Nanobody substitutions against a bacterial folate-pathway kinase

The target is 2-amino-4-hydroxy-6-hydroxymethyldihydropteridine diphosphokinase from Bacillota, an enzyme of folate synthesis. The site combines several loops with neighbouring strands and helices, and presents charged, aromatic and aliphatic side chains.

Target sequence: MTVCAYLALGSNLGDRAQNLRRAIQRLNEQPGIRVLRVSSVYETDPFGYVEQDAFLNMAIAVETEQSPDQLLETALSVERELGRVRTVRWGPRTIDIDLLLYGTSRVSQDNLMIPHPGLSERAFVLVPLRDVWEGGVLPEHNQTIDHYLSLLVEDHKGVREWGAINWEIESGPSES

Starting nanobody (VHH): EVQLVESGGGLVQAGGSLRLSCVASGIRIGLYSMAWYRQPPGNERDWVATIKAGDIDYADSVKGRFTVSRDNAKNTLYLQMNSLEPEDTATYYCWDNWRQIWGQGTLVTVSS

Predicted structure:
Amino acid sequence: MTVCAYLALGSNLGDRAQNLRRAIQRLNEQPGIRVLRVSSVYETDPFGYVEQDAFLNMAIAVETEQSPDQLLETALSVERELGRVRTVRWGPRTIDIDLLLYGTSRVSQDNLMIPHPGLSERAFVLVPLRDVWEGGVLPEHNQTIDHYLSLLVEDHKGVREWGAINWEIESGPSES
Amino acid sequence: EVQLVESGGGLVQAGGSLRLSCVASGIRIGLYSMAWYRQPPGNERDWVATIKAGDIDYADSVKGRFTVSRDNAKNTLYLQMNSLEPEDTATYYCWDNWRQIWGQGTLVTVSS
Repeated sequence: MTVCAYLALGSNLGDRAQNLRRAIQRLNEQPGIRVLRVSSVYETDPFGYVEQDAFLNMAIAVETEQSPDQLLETALSVERELGRVRTVRWGPRTIDIDLLLYGTSRVSQDNLMIPHPGLSERAFVLVPLRDVWEGGVLPEHNQTIDHYLSLLVEDHKGVREWGAINWEIESGPSES
Repeated sequence: EVQLVESGGGLVQAGGSLRLSCVASGIRIGLYSMAWYRQPPGNERDWVATIKAGDIDYADSVKGRFTVSRDNAKNTLYLQMNSLEPEDTATYYCWDNWRQIWGQGTLVTVSS
């Protein structure tokens, strides 16, 4: 049985757009995972350090046969694979992949909470999620994404559309 | 409002130890990806360690000497620094990756 899960992706090191692209491709290559939809890419400035590079953020919807725990492990594995750069001055993680939603499920474990406890706290999460979200109210929240964005007006102003990512291979078979 | 406040820096002799704290307010730090960075005088900010879910990663230069831990009940991230060397002299910053915010920093000076 498959479930539609939602992941947040972020990068602020190196070729940020290519890091996002590689992460989507790697996730799509995993057993029992198929990328369904990807959001636009958005840029945000980090709070508290004016000279840091801005983040690129996006969200994706995936169809998965993996359990919540397996999907978490897969996300962490992809982060480690892509984060193993030749230098580690800026950290081992060139990409961040976070599990936001897993169907309508509620999960509360030592290292995993679904819906993500920070889901409604920041516009840089909600704006890309809105691009790929097909439901009405968010699971466990009983409110729409637009409801939470209306509470985050100043934070929302800091989220700027950057562009789109073409993550698929043009010469391959039809979309899988 | 969301803030990260580091503390515990100071002057210490080589070979000594310090424990830094990063107290989060306005949020729960829970399972979020968090990190320690440091900025030596006149240099760029360097990664020290990251914690996400059950994964902890350390920079090679601090591995075996520094330990990251998190106390969710106190909403605090810790950096235990042992066997300090003059090269560890820096301003240490806490980073919350989920919310993309930095703390204000705490200065550590290691004298020879």

Numbering runs sequentially along each chain and follows no antibody scheme. Substituted residues belong to the binder, and the partners they touch belong to the target. Every structure here, and every gain, loss or tie, is a computational estimate and not a measurement. The starting nanobody is the first working design.

Round 1 is Leu31Asn/Lys52Gln. Leu31, in CDR1, rests on the target's Asn111, Leu112 and Met113. Lys52, in CDR2, forms salt bridges with Glu79 and Asp98 and hydrogen-bonds to the Ile97 backbone. Given this pair, the binder is predicted to bind worse. Asn31 hydrogen-bonds to the Asp110 backbone and Gln52 to Arg93, which probably cannot repay the lost packing and charge pairing. The blame cannot be divided, and both are dropped.

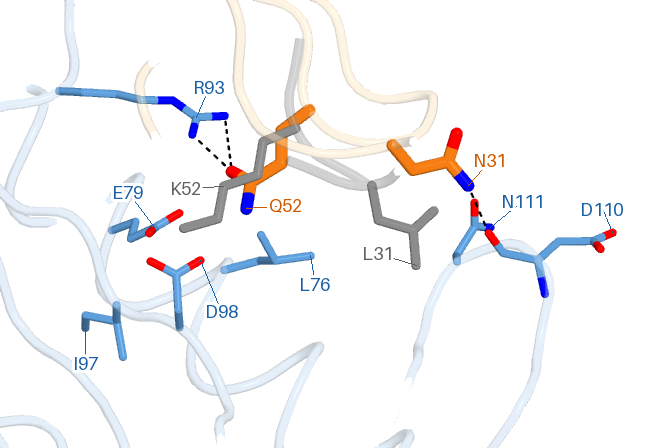
Leu31Asn/Lys52Gln near the target's Glu79, Arg93, Asp98 and Asp110, with old side chains gray, new ones orange and target residues blue. Here and below, any dashes link polar atoms that lie close in one sampled model; the text counts only contacts that most of the models share.

Round 2 is Leu31Tyr, replacing the leucine that lies against Asn111, Leu112 and Met113. The complex is predicted to form about as readily. The ring meets Asn111 and Met113, apparently doing much the same job, and leucine stays.

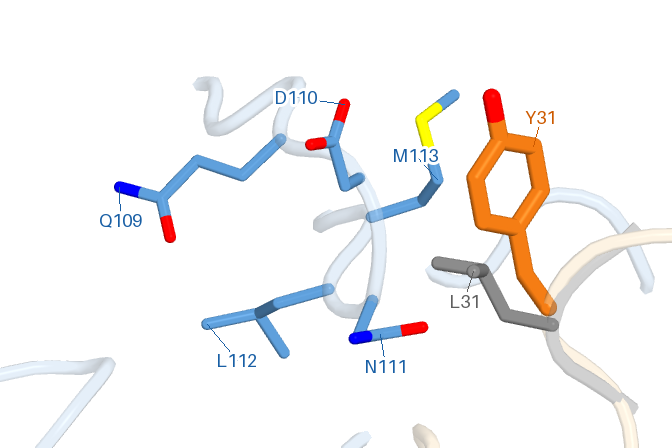
Leu31Tyr beside the target's Asn111, Leu112 and Met113.

Round 3 is Gly54Arg, at a CDR2 glycine that only grazes Asn111. The predicted effect is binding that is neither stronger nor weaker. Arginine gains a salt bridge with Glu73, perhaps offset by hydrogen bonds lost from the binder's Tyr32 and Trp102. Glycine stays.

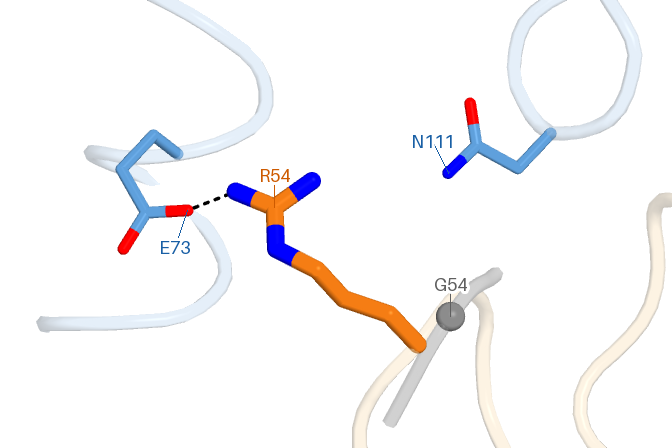
Gly54Arg with the target's Glu73 and Asn111.

Round 4 is Gly30Ser/Asn97Lys. Gly30, in CDR1, has no lasting contact, and Asn97, in CDR3, hydrogen-bonds to Asp96. Set against the working design, the variant is predicted to be superior. Ser30 just brushes Asp110, while Lys97 lies along Phe55 and forms a salt bridge with Asp96. Lysine's hydrocarbon stem and charged tip plausibly suit this aromatic and acidic spot, though this round cannot separate the substitutions. Both enter the working design.

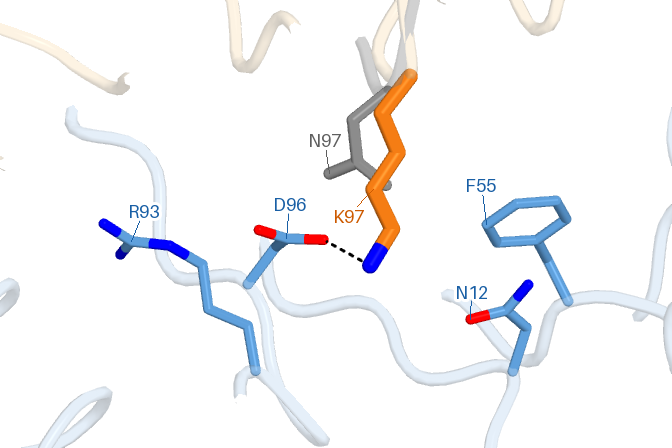
Asn97Lys beside the target's Phe55 and Asp96.

Round 5 is Lys97Tyr, replacing the lysine that contacts Phe55 and pairs with Asp96. Versus the working design, it is predicted to bind worse. Tyrosine packs against both residues and hydrogen-bonds to Asn57, but the salt bridge is gone, which probably explains the drop. Lysine stays.

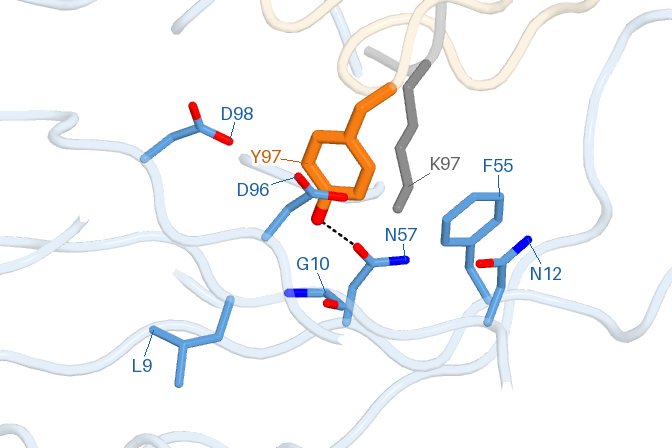
Lys97Tyr among the target's Phe55, Asn57 and Asp96.

Round 6 is Leu31Val. The leucine now touches Pro117 as well as Asn111, Leu112 and Met113. With valine, the binder is expected to bind no differently. The shorter side chain keeps Met113 and Pro117, which may be enough hydrophobic contact. Leucine stays.

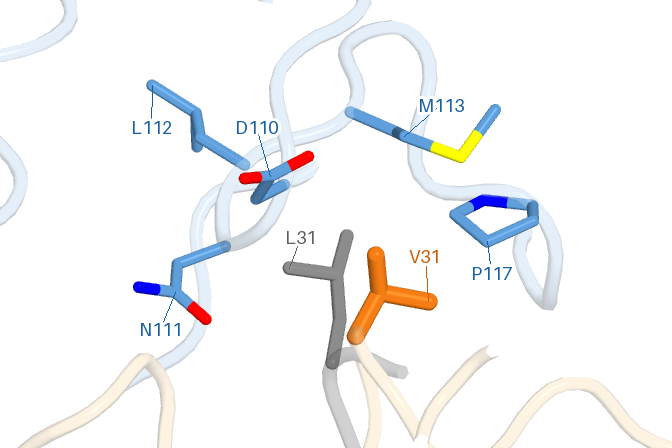
Leu31Val near the target's Met113 and Pro117.

Round 7 is Asp55Met/Ile56Val, in CDR2. Asp55 forms salt bridges with Arg80 and Arg93, and Ile56 has no lasting contact. The complex is predicted to form less readily. Met55 merely leans on Arg80, and Val56 also makes no stable contact. Losing the acid is the likelier cause, though it is not tested alone. Both are dropped.

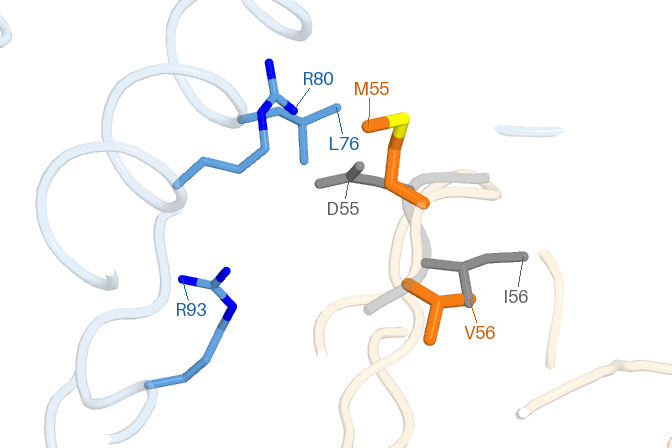
Asp55Met/Ile56Val with the target's Leu76, Arg80 and Arg93.

Round 8 is Leu31Tyr again, now in a binder carrying Ser30 and Lys97, where the leucine touches Asn111, Leu112, Met113 and Pro117. The computed effect is stronger binding. Tyrosine keeps these partners and also reaches His116. The fuller coverage may explain the difference from round 2, suggesting that a substitution's value depends on the surrounding sequence. Tyr31 enters the working design.

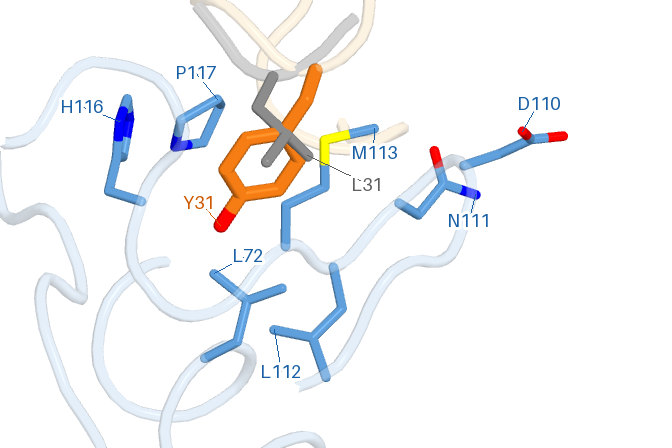
Leu31Tyr against the target's Asn111, Leu112, Met113, His116 and Pro117.

Round 9 is Lys52Arg/Gly54Tyr. Lys52 rests on Leu76, pairs with Glu79 and Asp98, and bonds to the Ile97 backbone, while Gly54 skims Asn111. Set against the working design, the variant is predicted to be far inferior. The binder shifts position. Arg52 keeps Glu79 but loses Asp98 and Ile97 and sits near the like-charged Arg80, while Tyr54 meets Leu72 and Glu73. Either bulkier side chain could be displacing the loop, and both are dropped.

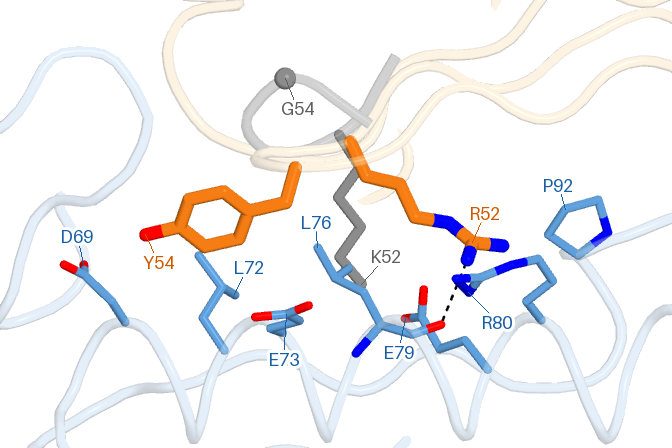
Lys52Arg/Gly54Tyr near the target's Leu72, Glu73, Leu76, Glu79 and Arg80.

Round 10 is Lys52Leu, changing only the lysine that links Glu79, Asp98 and the Ile97 backbone. Versus the working design, it is predicted to bind far worse. Leucine retains just the contact with Leu76. Together with the glutamine and arginine variants, this suggests that the pocket needs a slender, positively charged side chain that reaches both acids. Lysine stays.

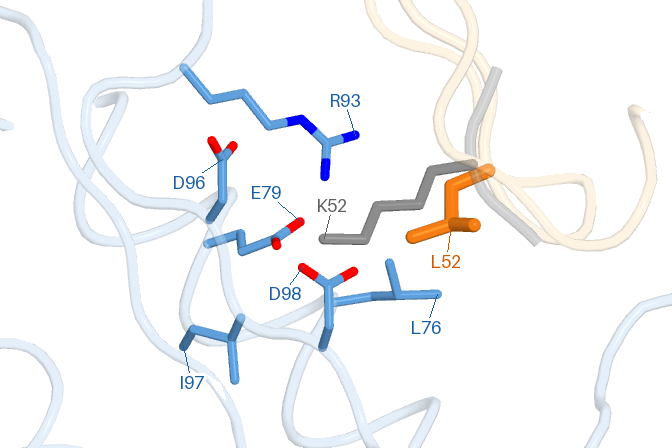
Lys52Leu among the target's Leu76, Glu79, Ile97 and Asp98.

Round 11 is Trp95Ala, removing a CDR3 ring that lies against Gln52 and Phe55. Given alanine, the binder is expected to bind about as well. Ala95 touches Phe47, and the binder's Tyr37 picks up Val50, so repacking may make up for the missing ring. Tryptophan stays.

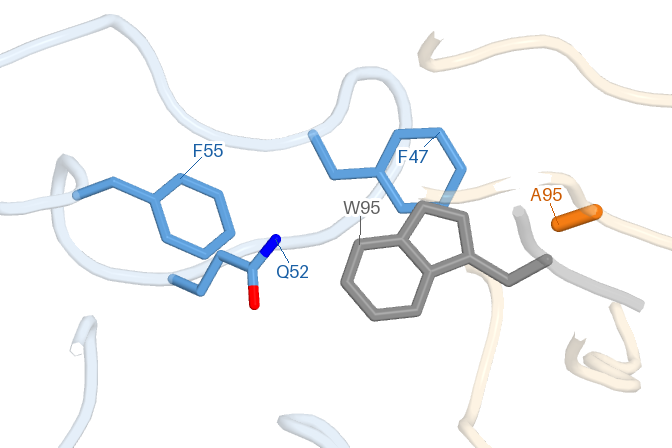
Trp95Ala with the target's Phe47, Gln52 and Phe55.

Round 12 is Lys97Asn, restoring the starting residue in place of the lysine that engages Phe55 and Asp96. The complex is predicted to form less readily. Asparagine offers only a hydrogen bond to Asp96. Because the binder's Ser30 remains, this supports lysine as a contributor to the gain in round 4, and it stays.

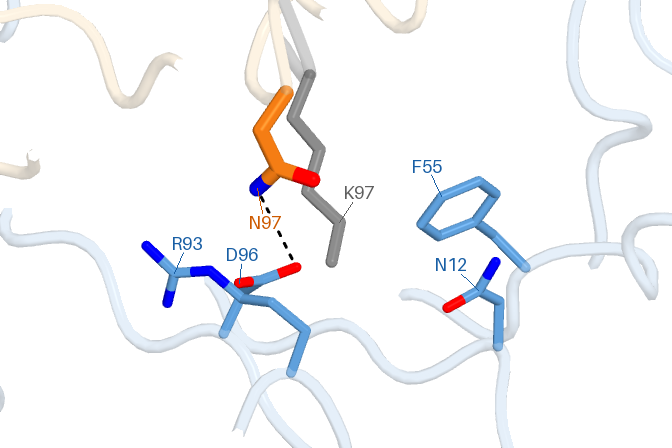
Lys97Asn beside the target's Phe55 and Asp96.

Round 13 is Lys97Leu, at the same contact with Phe55 and Asp96. The predicted effect is much weaker binding. Leucine packs against both but gives the carboxylate no polar partner, which may be why it fares worse than tyrosine or asparagine did. Lysine stays.

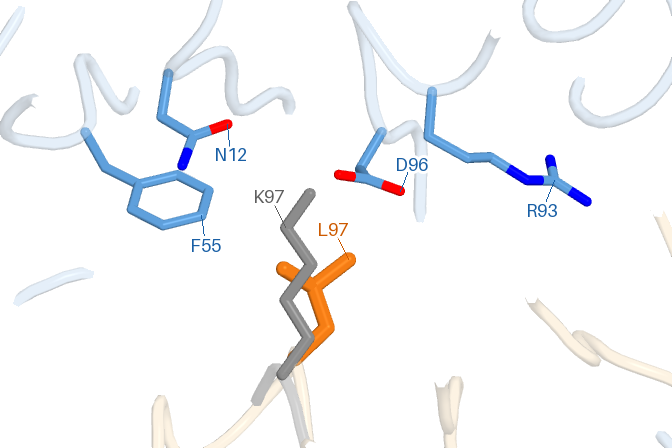
Lys97Leu against the target's Phe55 and Asp96.

Round 14 is Arg99His, in CDR3. The arginine forms a salt bridge with Glu121, and its backbone bonds to Arg122. Set against the working design, the variant is predicted to be superior. Histidine keeps the backbone bond and hydrogen-bonds to Glu121. That exchange does not obviously explain the gain, but the binder's Ser30 and Tyr31 also acquire hydrogen bonds to the backbones of Asp110 and Gln109, so CDR1 may be seated better. His99 enters the working design.

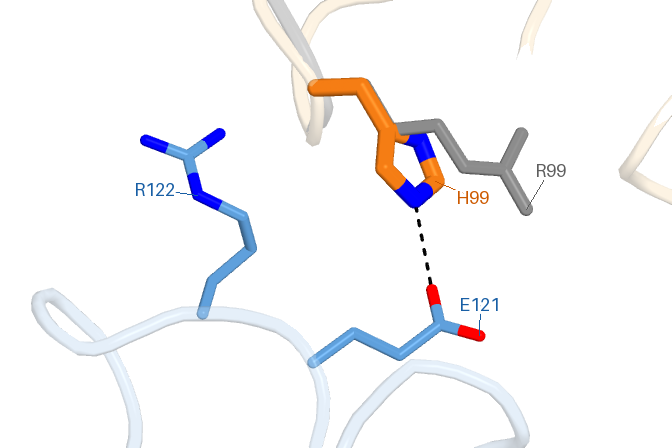
Arg99His with the target's Glu121 and Arg122.

Round 15 is Asp57Tyr/Trp95Ala. Asp57, in CDR2, touches Pro92 and pairs with Arg93, and Trp95 rests on Phe55. Versus the working design, the pair is predicted to bind better. Tyr57 packs against Arg80 and Pro92, and Ala95 touches Phe47. The target's Arg93 loses its salt bridges to binder positions 55 and 57 but gains a hydrogen bond from the binder's Ser33. Trp95Ala alone was neutral in an earlier background, which hints at the tyrosine's packing, although the two may cooperate. Both enter the working design.

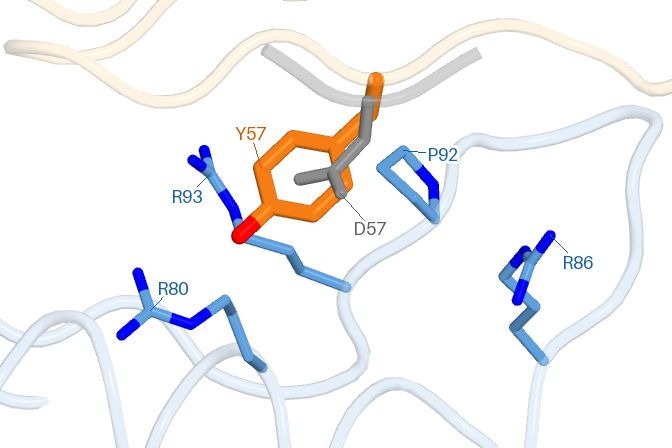
Asp57Tyr near the target's Arg80, Pro92 and Arg93.

Round 16 is Tyr31Pro. The tyrosine covers Asn111, Leu112, Met113 and Pro117 and bonds to the Gln109 backbone. Given proline, the binder is expected to bind far worse. Only the Pro117 contact survives. Since valine was tolerated earlier, small size alone is an unlikely cause, and losing Met113 or constraining the CDR1 backbone may matter more. Tyrosine stays.

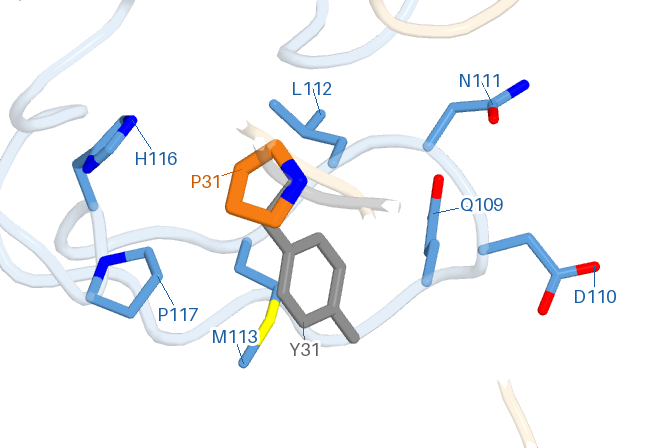
Tyr31Pro by the target's Gln109, Asn111, Met113 and Pro117.

Round 17 is Trp98Lys, in CDR3. The tryptophan nests among Asp98, His116, Gly118, Phe124 and Val125, and hydrogen-bonds to the Gly118 backbone. The complex is predicted to form far less readily. Lysine touches Phe55 and Phe124 and forms salt bridges with Asp96 and Asp98, but these apparently cannot replace a broad ring filling the pocket. Tryptophan stays.

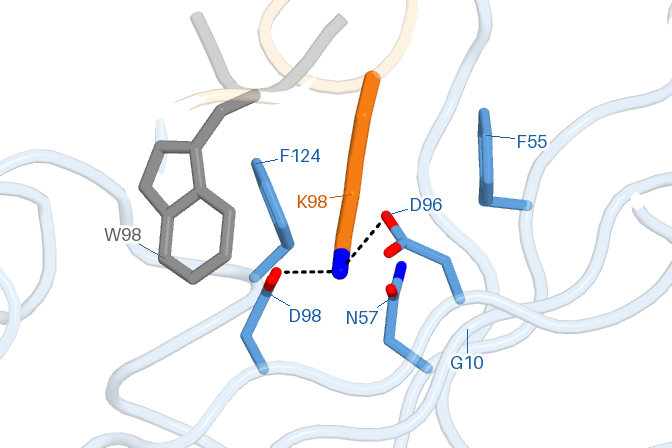
Trp98Lys near the target's Phe55, Asp96, Asp98 and Phe124, with the old binder laid onto the new pose.

Round 18 is Asp55Trp/Lys97Thr. Asp55 pairs with Arg80, and Lys97 contacts Phe55 and pairs with Asp96. The computed effect is weaker binding. Trp55 packs against Leu76 and Arg80 and hydrogen-bonds to Glu73, while Thr97 scarcely reaches Arg93. Each position gives up a salt bridge, so either could be responsible, and both are dropped.

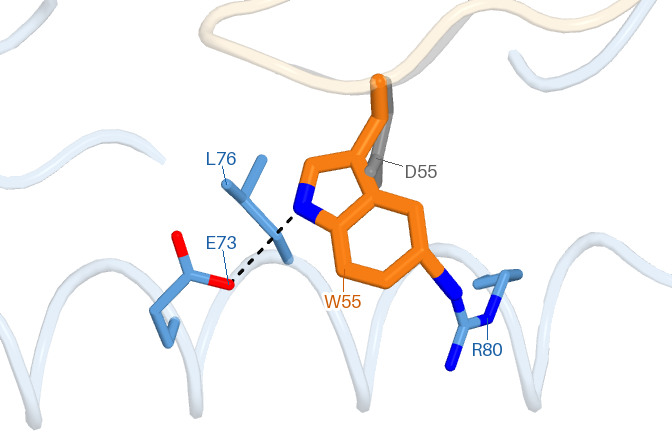
Asp55Trp with the target's Glu73, Leu76 and Arg80.

The best design is the one from round 15, carrying Gly30Ser/Leu31Tyr/Asp57Tyr/Trp95Ala/Asn97Lys/Arg99His. It is predicted to bind far better than the starting nanobody, and its interface is modelled with confidence.

Final sequence: EVQLVESGGGLVQAGGSLRLSCVASGIRISYYSMAWYRQPPGNERDWVATIKAGDIYYADSVKGRFTVSRDNAKNTLYLQMNSLEPEDTATYYCADKWHQIWGQGTLVTVSS

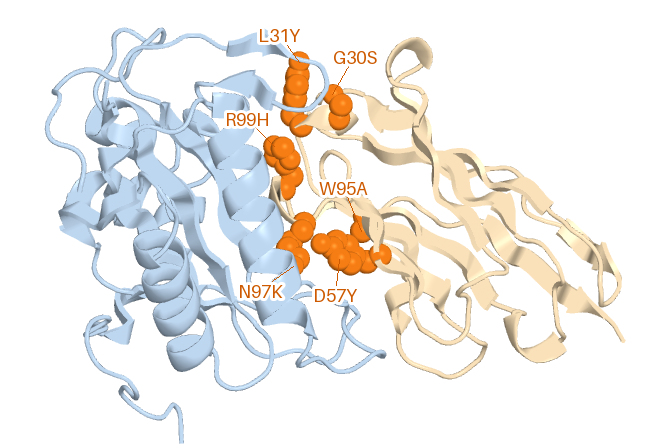
The whole final complex, with the target pale blue, the binder pale orange and the side chains that differ from the start as orange spheres.

The predictions favor a binder built around Lys52, Lys97 and Trp98. The lysines answer the target's acids, Lys52 pairing with Glu79 and Asp98 and Lys97 with Asp96, while the tryptophan fills the pocket by His116, Phe124 and Val125. Binder position 31 favors a side chain that packs on the target's Met113, with tyrosine best in the later background. Histidine is preferred to arginine at 99, and tyrosine at 57 does well alongside alanine at 95. An acid at 55 facing the target's Arg80 looks worth keeping, though it was only replaced in paired substitutions. The binder's framework residues Arg45, Asp46, Trp47 and Trp102 hold the target loops around Tyr49 and Trp90, but remain untested.

The predictions argue against uncharged residues at binder positions 52 and 97, added bulk at 52 and 54 together, proline at 31, and trading the ring at 98 for a charge. An extra salt bridge brings no assured gain, particularly when it costs close packing.